# Shaping a minibinder against sigma-70

A glutamine projects from a helix of the target, RNA polymerase subunit sigma-70, placing a polar amide among leucines, an isoleucine and an alanine. A 69-residue minibinder laid its first helix along this mixed surface, and each mutant was compared with the baseline, the best design up to that point. All structures and effects on binding were computed rather than measured.

Target sequence: MVEITTEEIGYMKKILECYYFAQDQQQKELRHALELQILLEQECKVSGMPYDSYGNGCSVSFPEGSYLQQLSIEIATHDVDAKRWMQKFKGLDKTHKINYRLNRLPKDQKETLLSVYRRGISVYKLAEKAGISTQAYHDRINTAIRHMLEVE

Starting binder: MSKREALTMAILSLNRAYIETQILQNEVNQLMQEYDGDKRLEEIYDTAGEIIGNLQEIKKRLQEALRNA

The predicted pose of the binder on its target:
């Protein structure tokens, strides 16, 4: 069996960072889209529906260059970006078997990785809560990553 | 209210539901990561996905109705 290298451990850490970053980014994009959607609905109530001199075609009937059109385009942009982030983290999971491997870890090792990478809690705070040095906590992280890489 | 205005408001309402359902599905996904193997959460996640797909289809039909109005 080939020994798992320090470089391989570092690479999987980067994969986990990207995986959860992409999940966070998708959620941010959706919440921005929601905020703008609520604003668009409110502006339609206050301003009334603007007249569209062309009676066809678009999924959006707002006048070209209008504030309402700008909001609708920005909402659509956030929706597209949310889909791109979703494709990213689903692709990382498929390629690296992230959830499959995490679910095969002992519960304490899975919790260690989720605390660092999904919840984004600093190693300093995690080590303090655990009553150990930051280096000892980094050693726990490295052990959990090695075990994750050993899952087939 | 004109037919065009009514269809536009329906599309806006539907788009809000579409965005909120995606947010809900992401929240359920986080719970699934905490509670490994919970089949109830998996069913809720899958149902949310079906609702998202249905909302997208309804949106397309409303947009077509607006184009023909």
């Amino acid at each position: 069996m080939v020994e798992i290298t320090t470089e391989e451990i570092g690479y999987m850490k980067k994969i986990l960072e990207c995986y959860y970053f992409a999940q966070d980014q998708q959620q941010k994009e959706l919440r921005h889209a929601l905020e703008l959607q609520i604003l668009l609905e409110q502006e339609c109530k206050v301003s009334g529906m603007p007249y569209d001199s062309y009676g066809n075609g678009c999924s959006v009937s707002f006048p070209e260059g209008s504030y309402l059109q700008q909001l609708s385009i920005e909402i659509a942009t956030h929706d597209v970006d949310a889909k791109r982030w979703m494709q990213k983290f689903k692709g990382l999971d498929k390629t690296h078997k992230i959830n499959y491997r995490l679910n095969r870890l002992p519960k304490d090792q899975k919790e260690t990785l989720l605390s660092v990478y999904r919840r984004g809690i600093s190693v300093y705070k995690l080590a303090e809560k655990a009553g150990i040095s930051t280096q000892a906590y980094h050693d726990r992280i490295n052990t959990a990553i090695r075990h994750m890489l050993e899952v087939e | 209210m004109s037919k065009r205005e009514a269809l536009t408001m329906a599309i806006l309402s539907l788009n809000r539901a579409y965005i909120e359902t995606q947010i809900l599905q992401n929240e359920v996904n986080q719970l699934m990561q905490e509670y490994d193997g919970d089949k109830r959460l998996e069913e809720i996640y899958d149902t949310a996905g079906e609702i998202i797909g249905n909302l997208q289809e309804i949106k397309k039909r409303l947009q077509e109705a607006l184009r023909n109005a």

## The central contact and the connecting loop

The first mutant, R16→N, replaced a binder arginine that lay against target Q37, I38 and E41 and formed a salt bridge with E41. Predicted affinity fell sharply. The mutant could not be placed on the target with confidence, so its contacts were uncertain, but a short, neutral asparagine probably lacked both the reach and the charge to pair with E41.

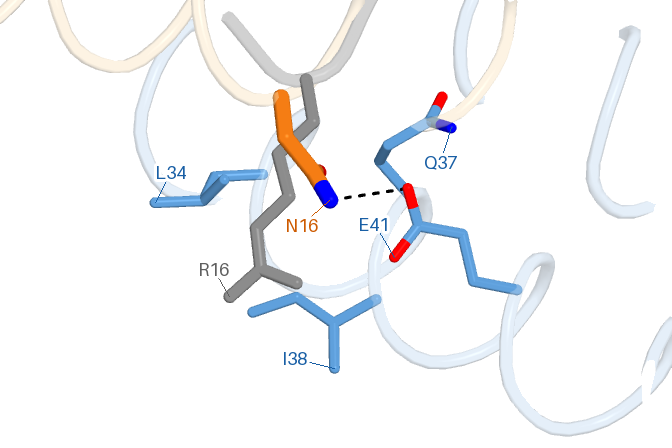
R16→N is shown with the old side chain in gray, the new one in orange, and target L34, Q37, I38 and E41 in blue. In every panel, a dashed line is a polar contact in that particular model; the description keeps to bonds found in a majority of the models.

In the binder's loop, D36→Y changed an aspartate that touched target N103 and hydrogen-bonded to it. The substitution was expected to enhance affinity and joined the baseline. Tyrosine gave up that bond but rested against target N99, Y100 and N103, suggesting that a broad ring suited this patch better than a small carboxylate. Elsewhere, binder M9 and I11 gained contact with target M49 and V60, respectively, and binder Y18 bonded to target K83, while binder E34 lost its salt bridge to target R119.

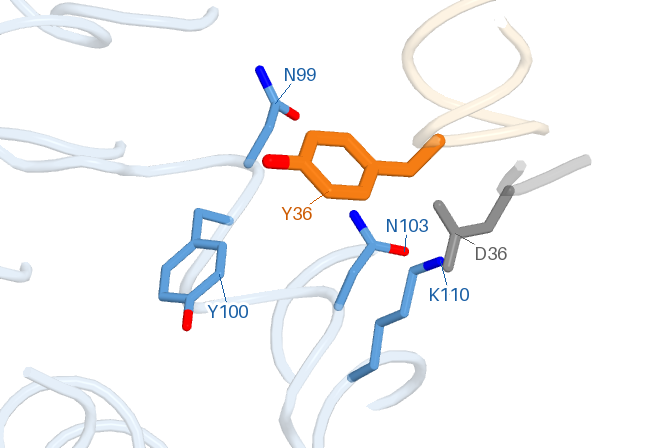
D36→Y is shown beside target N99, Y100, N103 and K110.

## The binder's C-terminal end

A69→M enlarged the binder's terminal residue, which had no lasting contact with the target. Predicted affinity stayed about level. Methionine found no partner either, and alanine was kept.

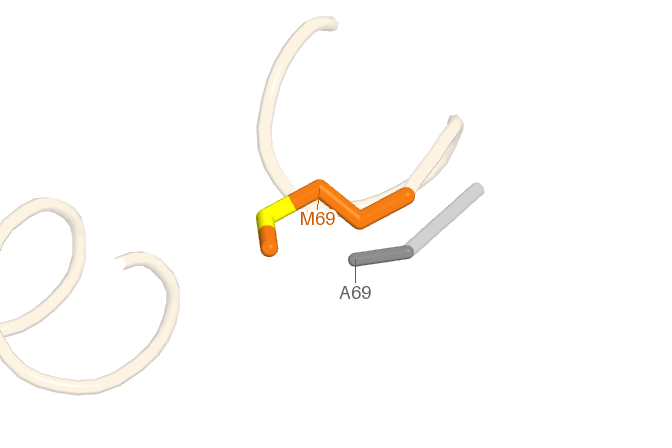
A69→M is shown with no target residue close enough to draw.

On the binder's second helix, R67→T removed an arginine that lay against target G57 and C58 and hydrogen-bonded to the G57 backbone. This was expected neither to help nor to hurt. Threonine only grazed target N56, so the arginine's contacts probably contributed little.

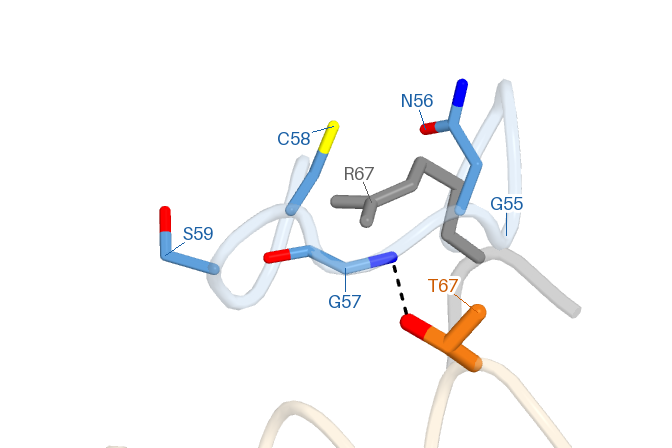
R67→T is shown near target G55 through S59.

## Around target L40 and E41

L12→F altered a binder leucine that nestled against target L40 and C44 and shared a backbone hydrogen bond with Q37. The mutant was expected to reduce affinity. Phenylalanine kept those interactions and also reached target E41, P50, V60 and F62, but binder R16 lost its packing against E41. The larger ring may have crowded that pairing, a reminder that more contact need not mean a better fit.

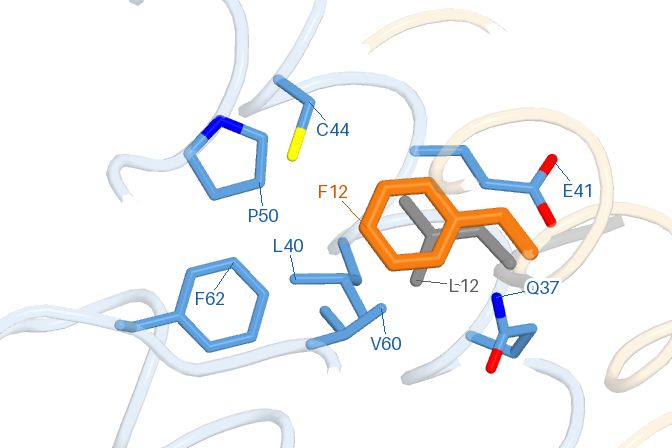
L12→F is shown among target Q37, L40, E41, C44, P50, V60 and F62.

R16→S put serine in place of the binder arginine that spanned target Q37 and I38 and paired with E41. A large drop in predicted affinity followed. Serine hydrogen-bonded to E41, but the salt bridge and packing disappeared, and binder Y18 lost its hold on target D79 and K83, although binder E34 regained its bridge to target R119. Together with the asparagine mutant, this suggested that polarity alone could not replace a long, positively charged side chain.

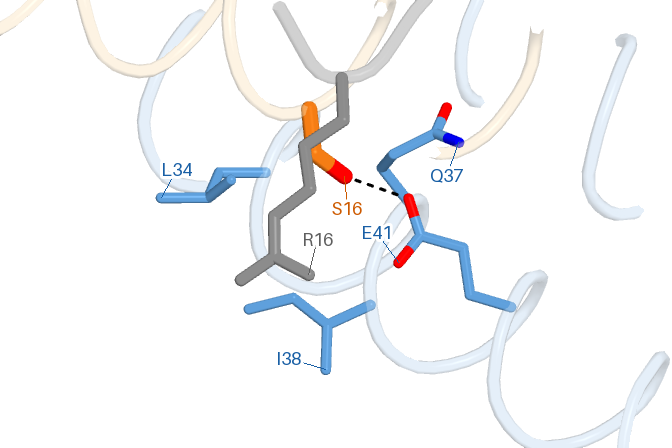
R16→S is shown facing target L34, Q37, I38 and E41.

## The second helix and the N-terminal tip

R67→K preserved the charge of the binder arginine that touched target G57 and C58. Predicted affinity hardly moved. Lysine merely brushed G57 and made no backbone hydrogen bond, again implying that this bond was dispensable.

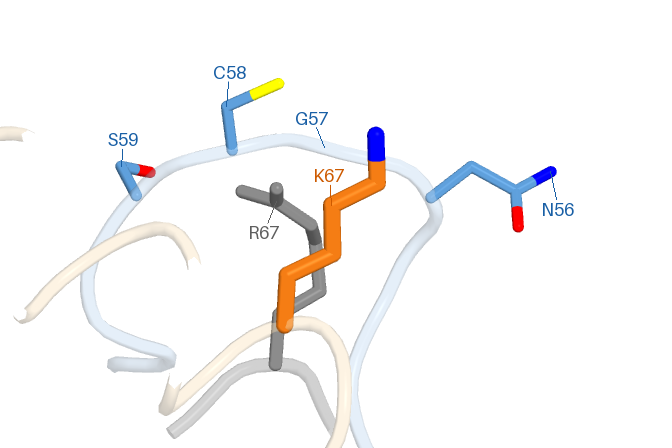
R67→K is shown alongside target N56 through S59.

R4→K made the same exchange where the binder leaned on target Y51. No appreciable effect on affinity was predicted. Lysine also lay against Y51, plausibly because both side chains offer an aromatic ring a flexible stalk with a positive tip.

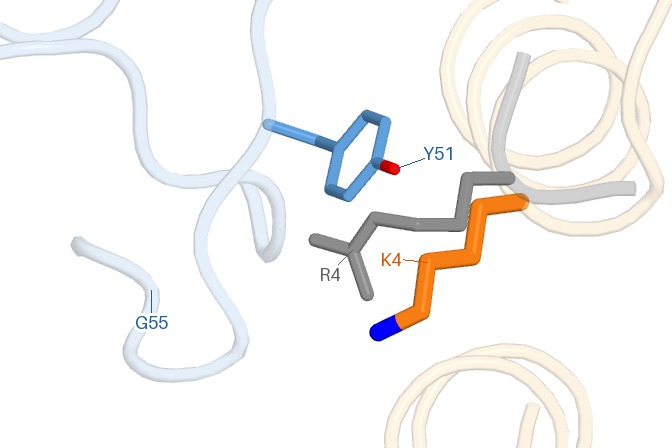
R4→K is shown with target Y51 and G55.

Q56→I replaced a glutamine on the binder's second helix that only skimmed target K83. The mutant roughly matched the baseline in predicted affinity. Isoleucine made no persistent contact, and there had apparently been little to lose.

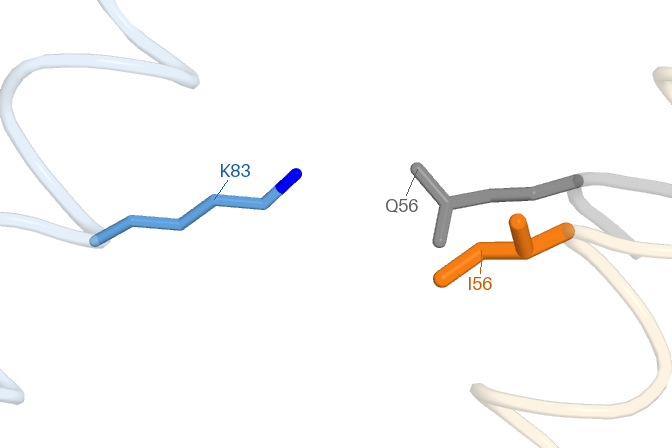
Q56→I is shown near target K83.

With R67→N, a short amide replaced the binder arginine beside target G57 and C58. Predicted affinity was essentially unchanged. Asparagine had no stable contact, so threonine, lysine and asparagine all pointed to a tolerant position. The baseline still carried only D36→Y.

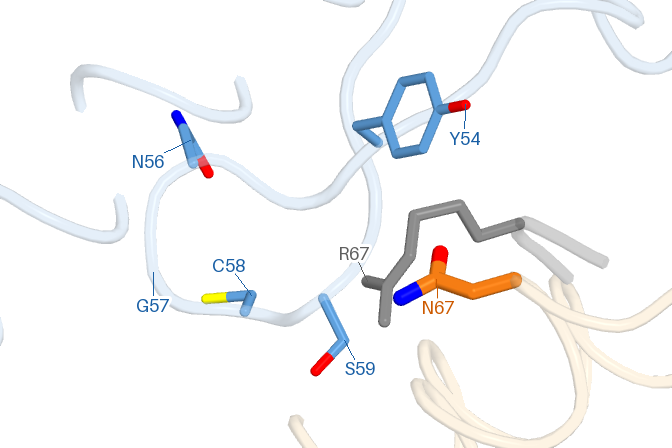
R67→N is shown by target Y54 and N56 through S59.

## Along the first helix

N26→E introduced a negative charge where a binder asparagine hydrogen-bonded to target Q27. The expected effect on affinity was neutral. Glutamate settled against target Q26 and Q27 without that bond, perhaps trading one modest interaction for another.

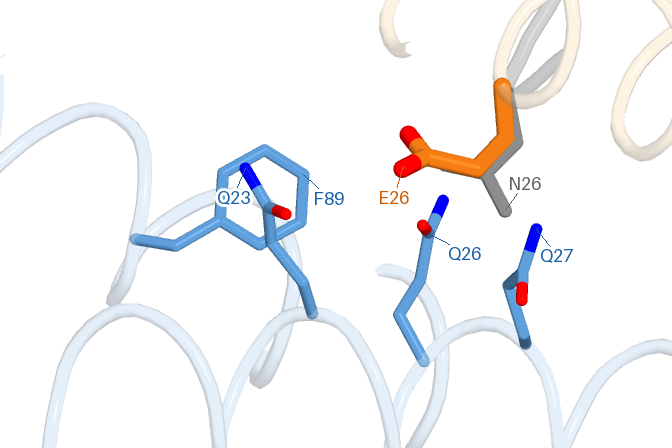
N26→E is shown with target Q23, Q26, Q27 and F89.

E5→D shortened a binder glutamate that touched target M49 and Y51 and shared a backbone hydrogen bond with Y51. Predicted affinity held steady. Aspartate retained only M49, while binder Q30 gained a backbone hydrogen bond with target R118. The Y51 interactions were presumably either minor or offset.

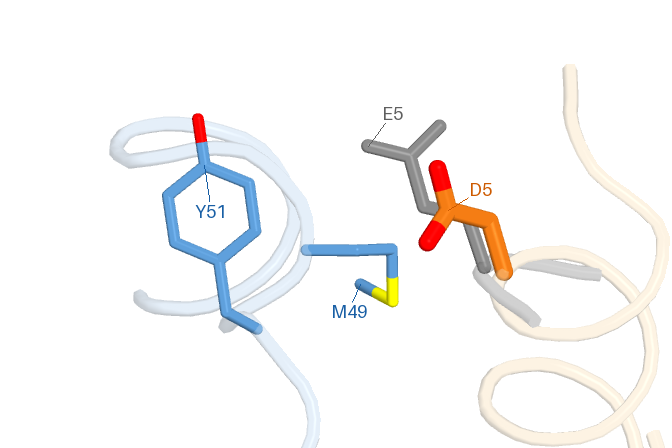
E5→D is shown next to target M49 and Y51.

N15→A removed a binder amide that sat against target Q37 and hydrogen-bonded to it. This substitution was expected to hurt. Alanine scarcely reached Q37, binder L12 lost contact with target L40, and binder Y18 parted from target D79. The pairing of the two amides may therefore have helped seat the neighboring turns of the helix.

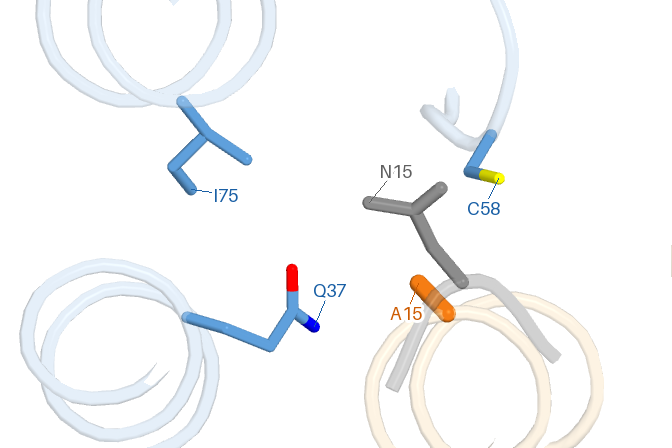
N15→A is shown with target Q37, C58 and I75.

E27→Q neutralized a binder glutamate that had paired with target R31 in the starting design but had no regular partner in the baseline. Predicted affinity remained much the same. Glutamine was equally unengaged, so the charge seemed to matter little.

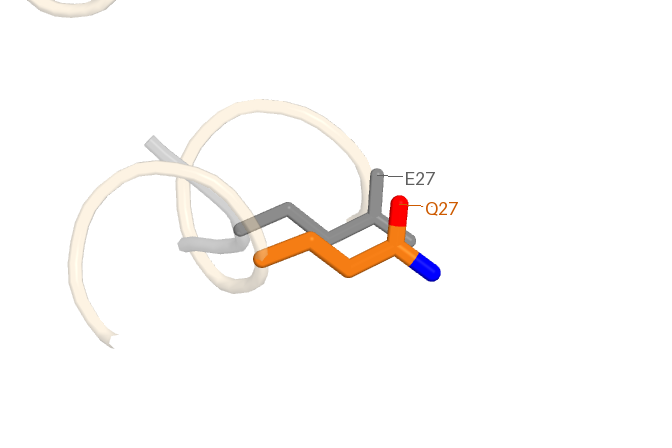
E27→Q is shown without target residues, none being near enough to draw.

Q33→Y placed a ring where a binder glutamine hydrogen-bonded to target Q23. It was expected to reduce affinity greatly. Tyrosine lost that bond and lay against target N99, while binder Y36 lost its own contact with N99. The two tyrosines may have competed for one patch, compounding the loss of the polar link.

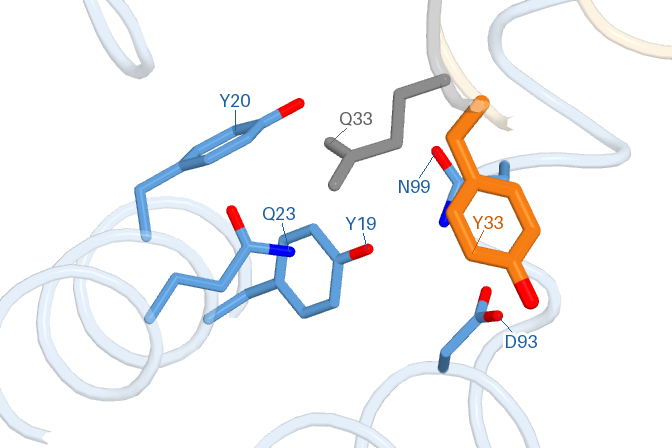
Q33→Y is shown among target Y19, Y20, Q23, D93 and N99.

I19→T made a smaller, more polar residue of the binder isoleucine tucked against target A33, L34 and Q37. Predicted affinity fell. Threonine touched L30 and L34 instead, and despite some new contacts elsewhere, the hydrogen bonds from binder N15 to target Q37 and from binder Y18 to target D79 vanished. A hydroxyl probably suited this largely nonpolar patch poorly and let the helix shift.

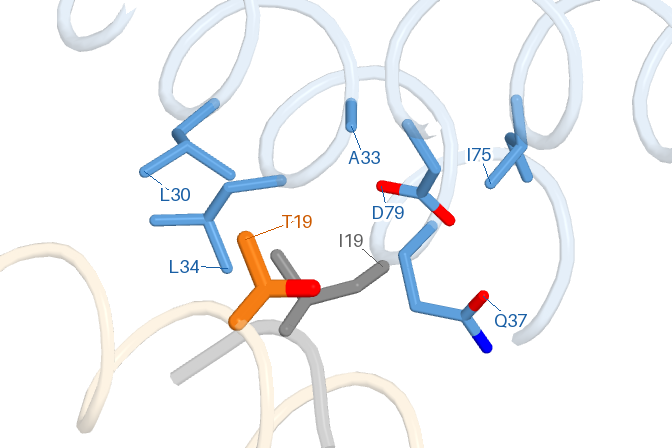
I19→T is shown opposite target L30, A33, L34 and Q37.

N26→F exchanged the binder asparagine bonded to target Q27 for an aromatic residue. Predicted affinity rose, and the substitution was kept. Phenylalanine spread across target Q23, Q26 and Q27. Although polar, glutamines offer methylene groups and flat amide faces on which a ring can rest, which may explain why phenylalanine was predicted to help where glutamate was not.

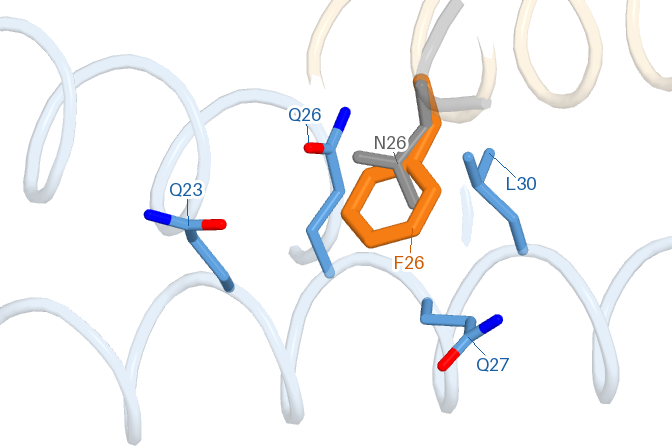
N26→F is shown beside target Q23, Q26, Q27 and L30.

## The whole interface

The best design overall carried D36→Y/N26→F. Its predicted affinity was far above that of the starting binder, and its interface was modelled with confidence.

Final binder: MSKREALTMAILSLNRAYIETQILQFEVNQLMQEYYGDKRLEEIYDTAGEIIGNLQEIKKRLQEALRNA

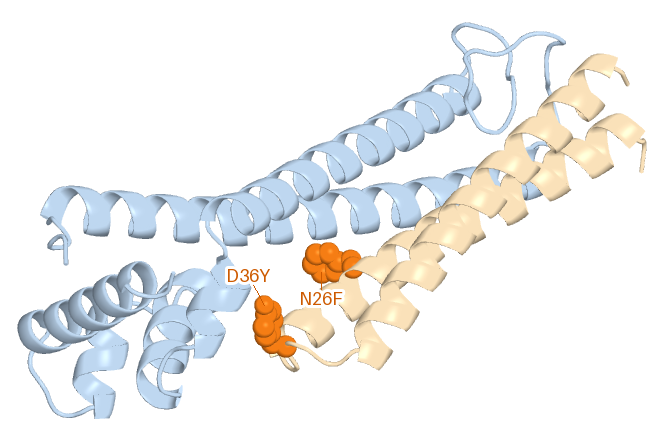
The final complex is shown with the target in pale blue, the binder in pale orange, and the side chains that differ from the start as orange spheres.

For this target, the predictions favored a binder helix anchored around target Q37. Binder position 16 needed the length and positive charge of arginine to meet target E41, position 15 an amide to bond with Q37, and positions 12 and 19 aliphatic side chains of fitting size, leucine and isoleucine. Farther along, the predictions preferred phenylalanine at binder position 26 over the target's glutamines, tyrosine at 36 against target N99, Y100 and N103, and glutamine at 33 to bond with target Q23.

They argued against short, neutral residues at binder position 16, alanine at 15, polar threonine at 19, and aromatic bulk at 12 or 33. The substitutions tried at binder positions 4, 5, 27, 56, 67 and 69 made little predicted difference. Rings were favored where they covered more of the target while leaving the central contacts and their neighbors' packing intact.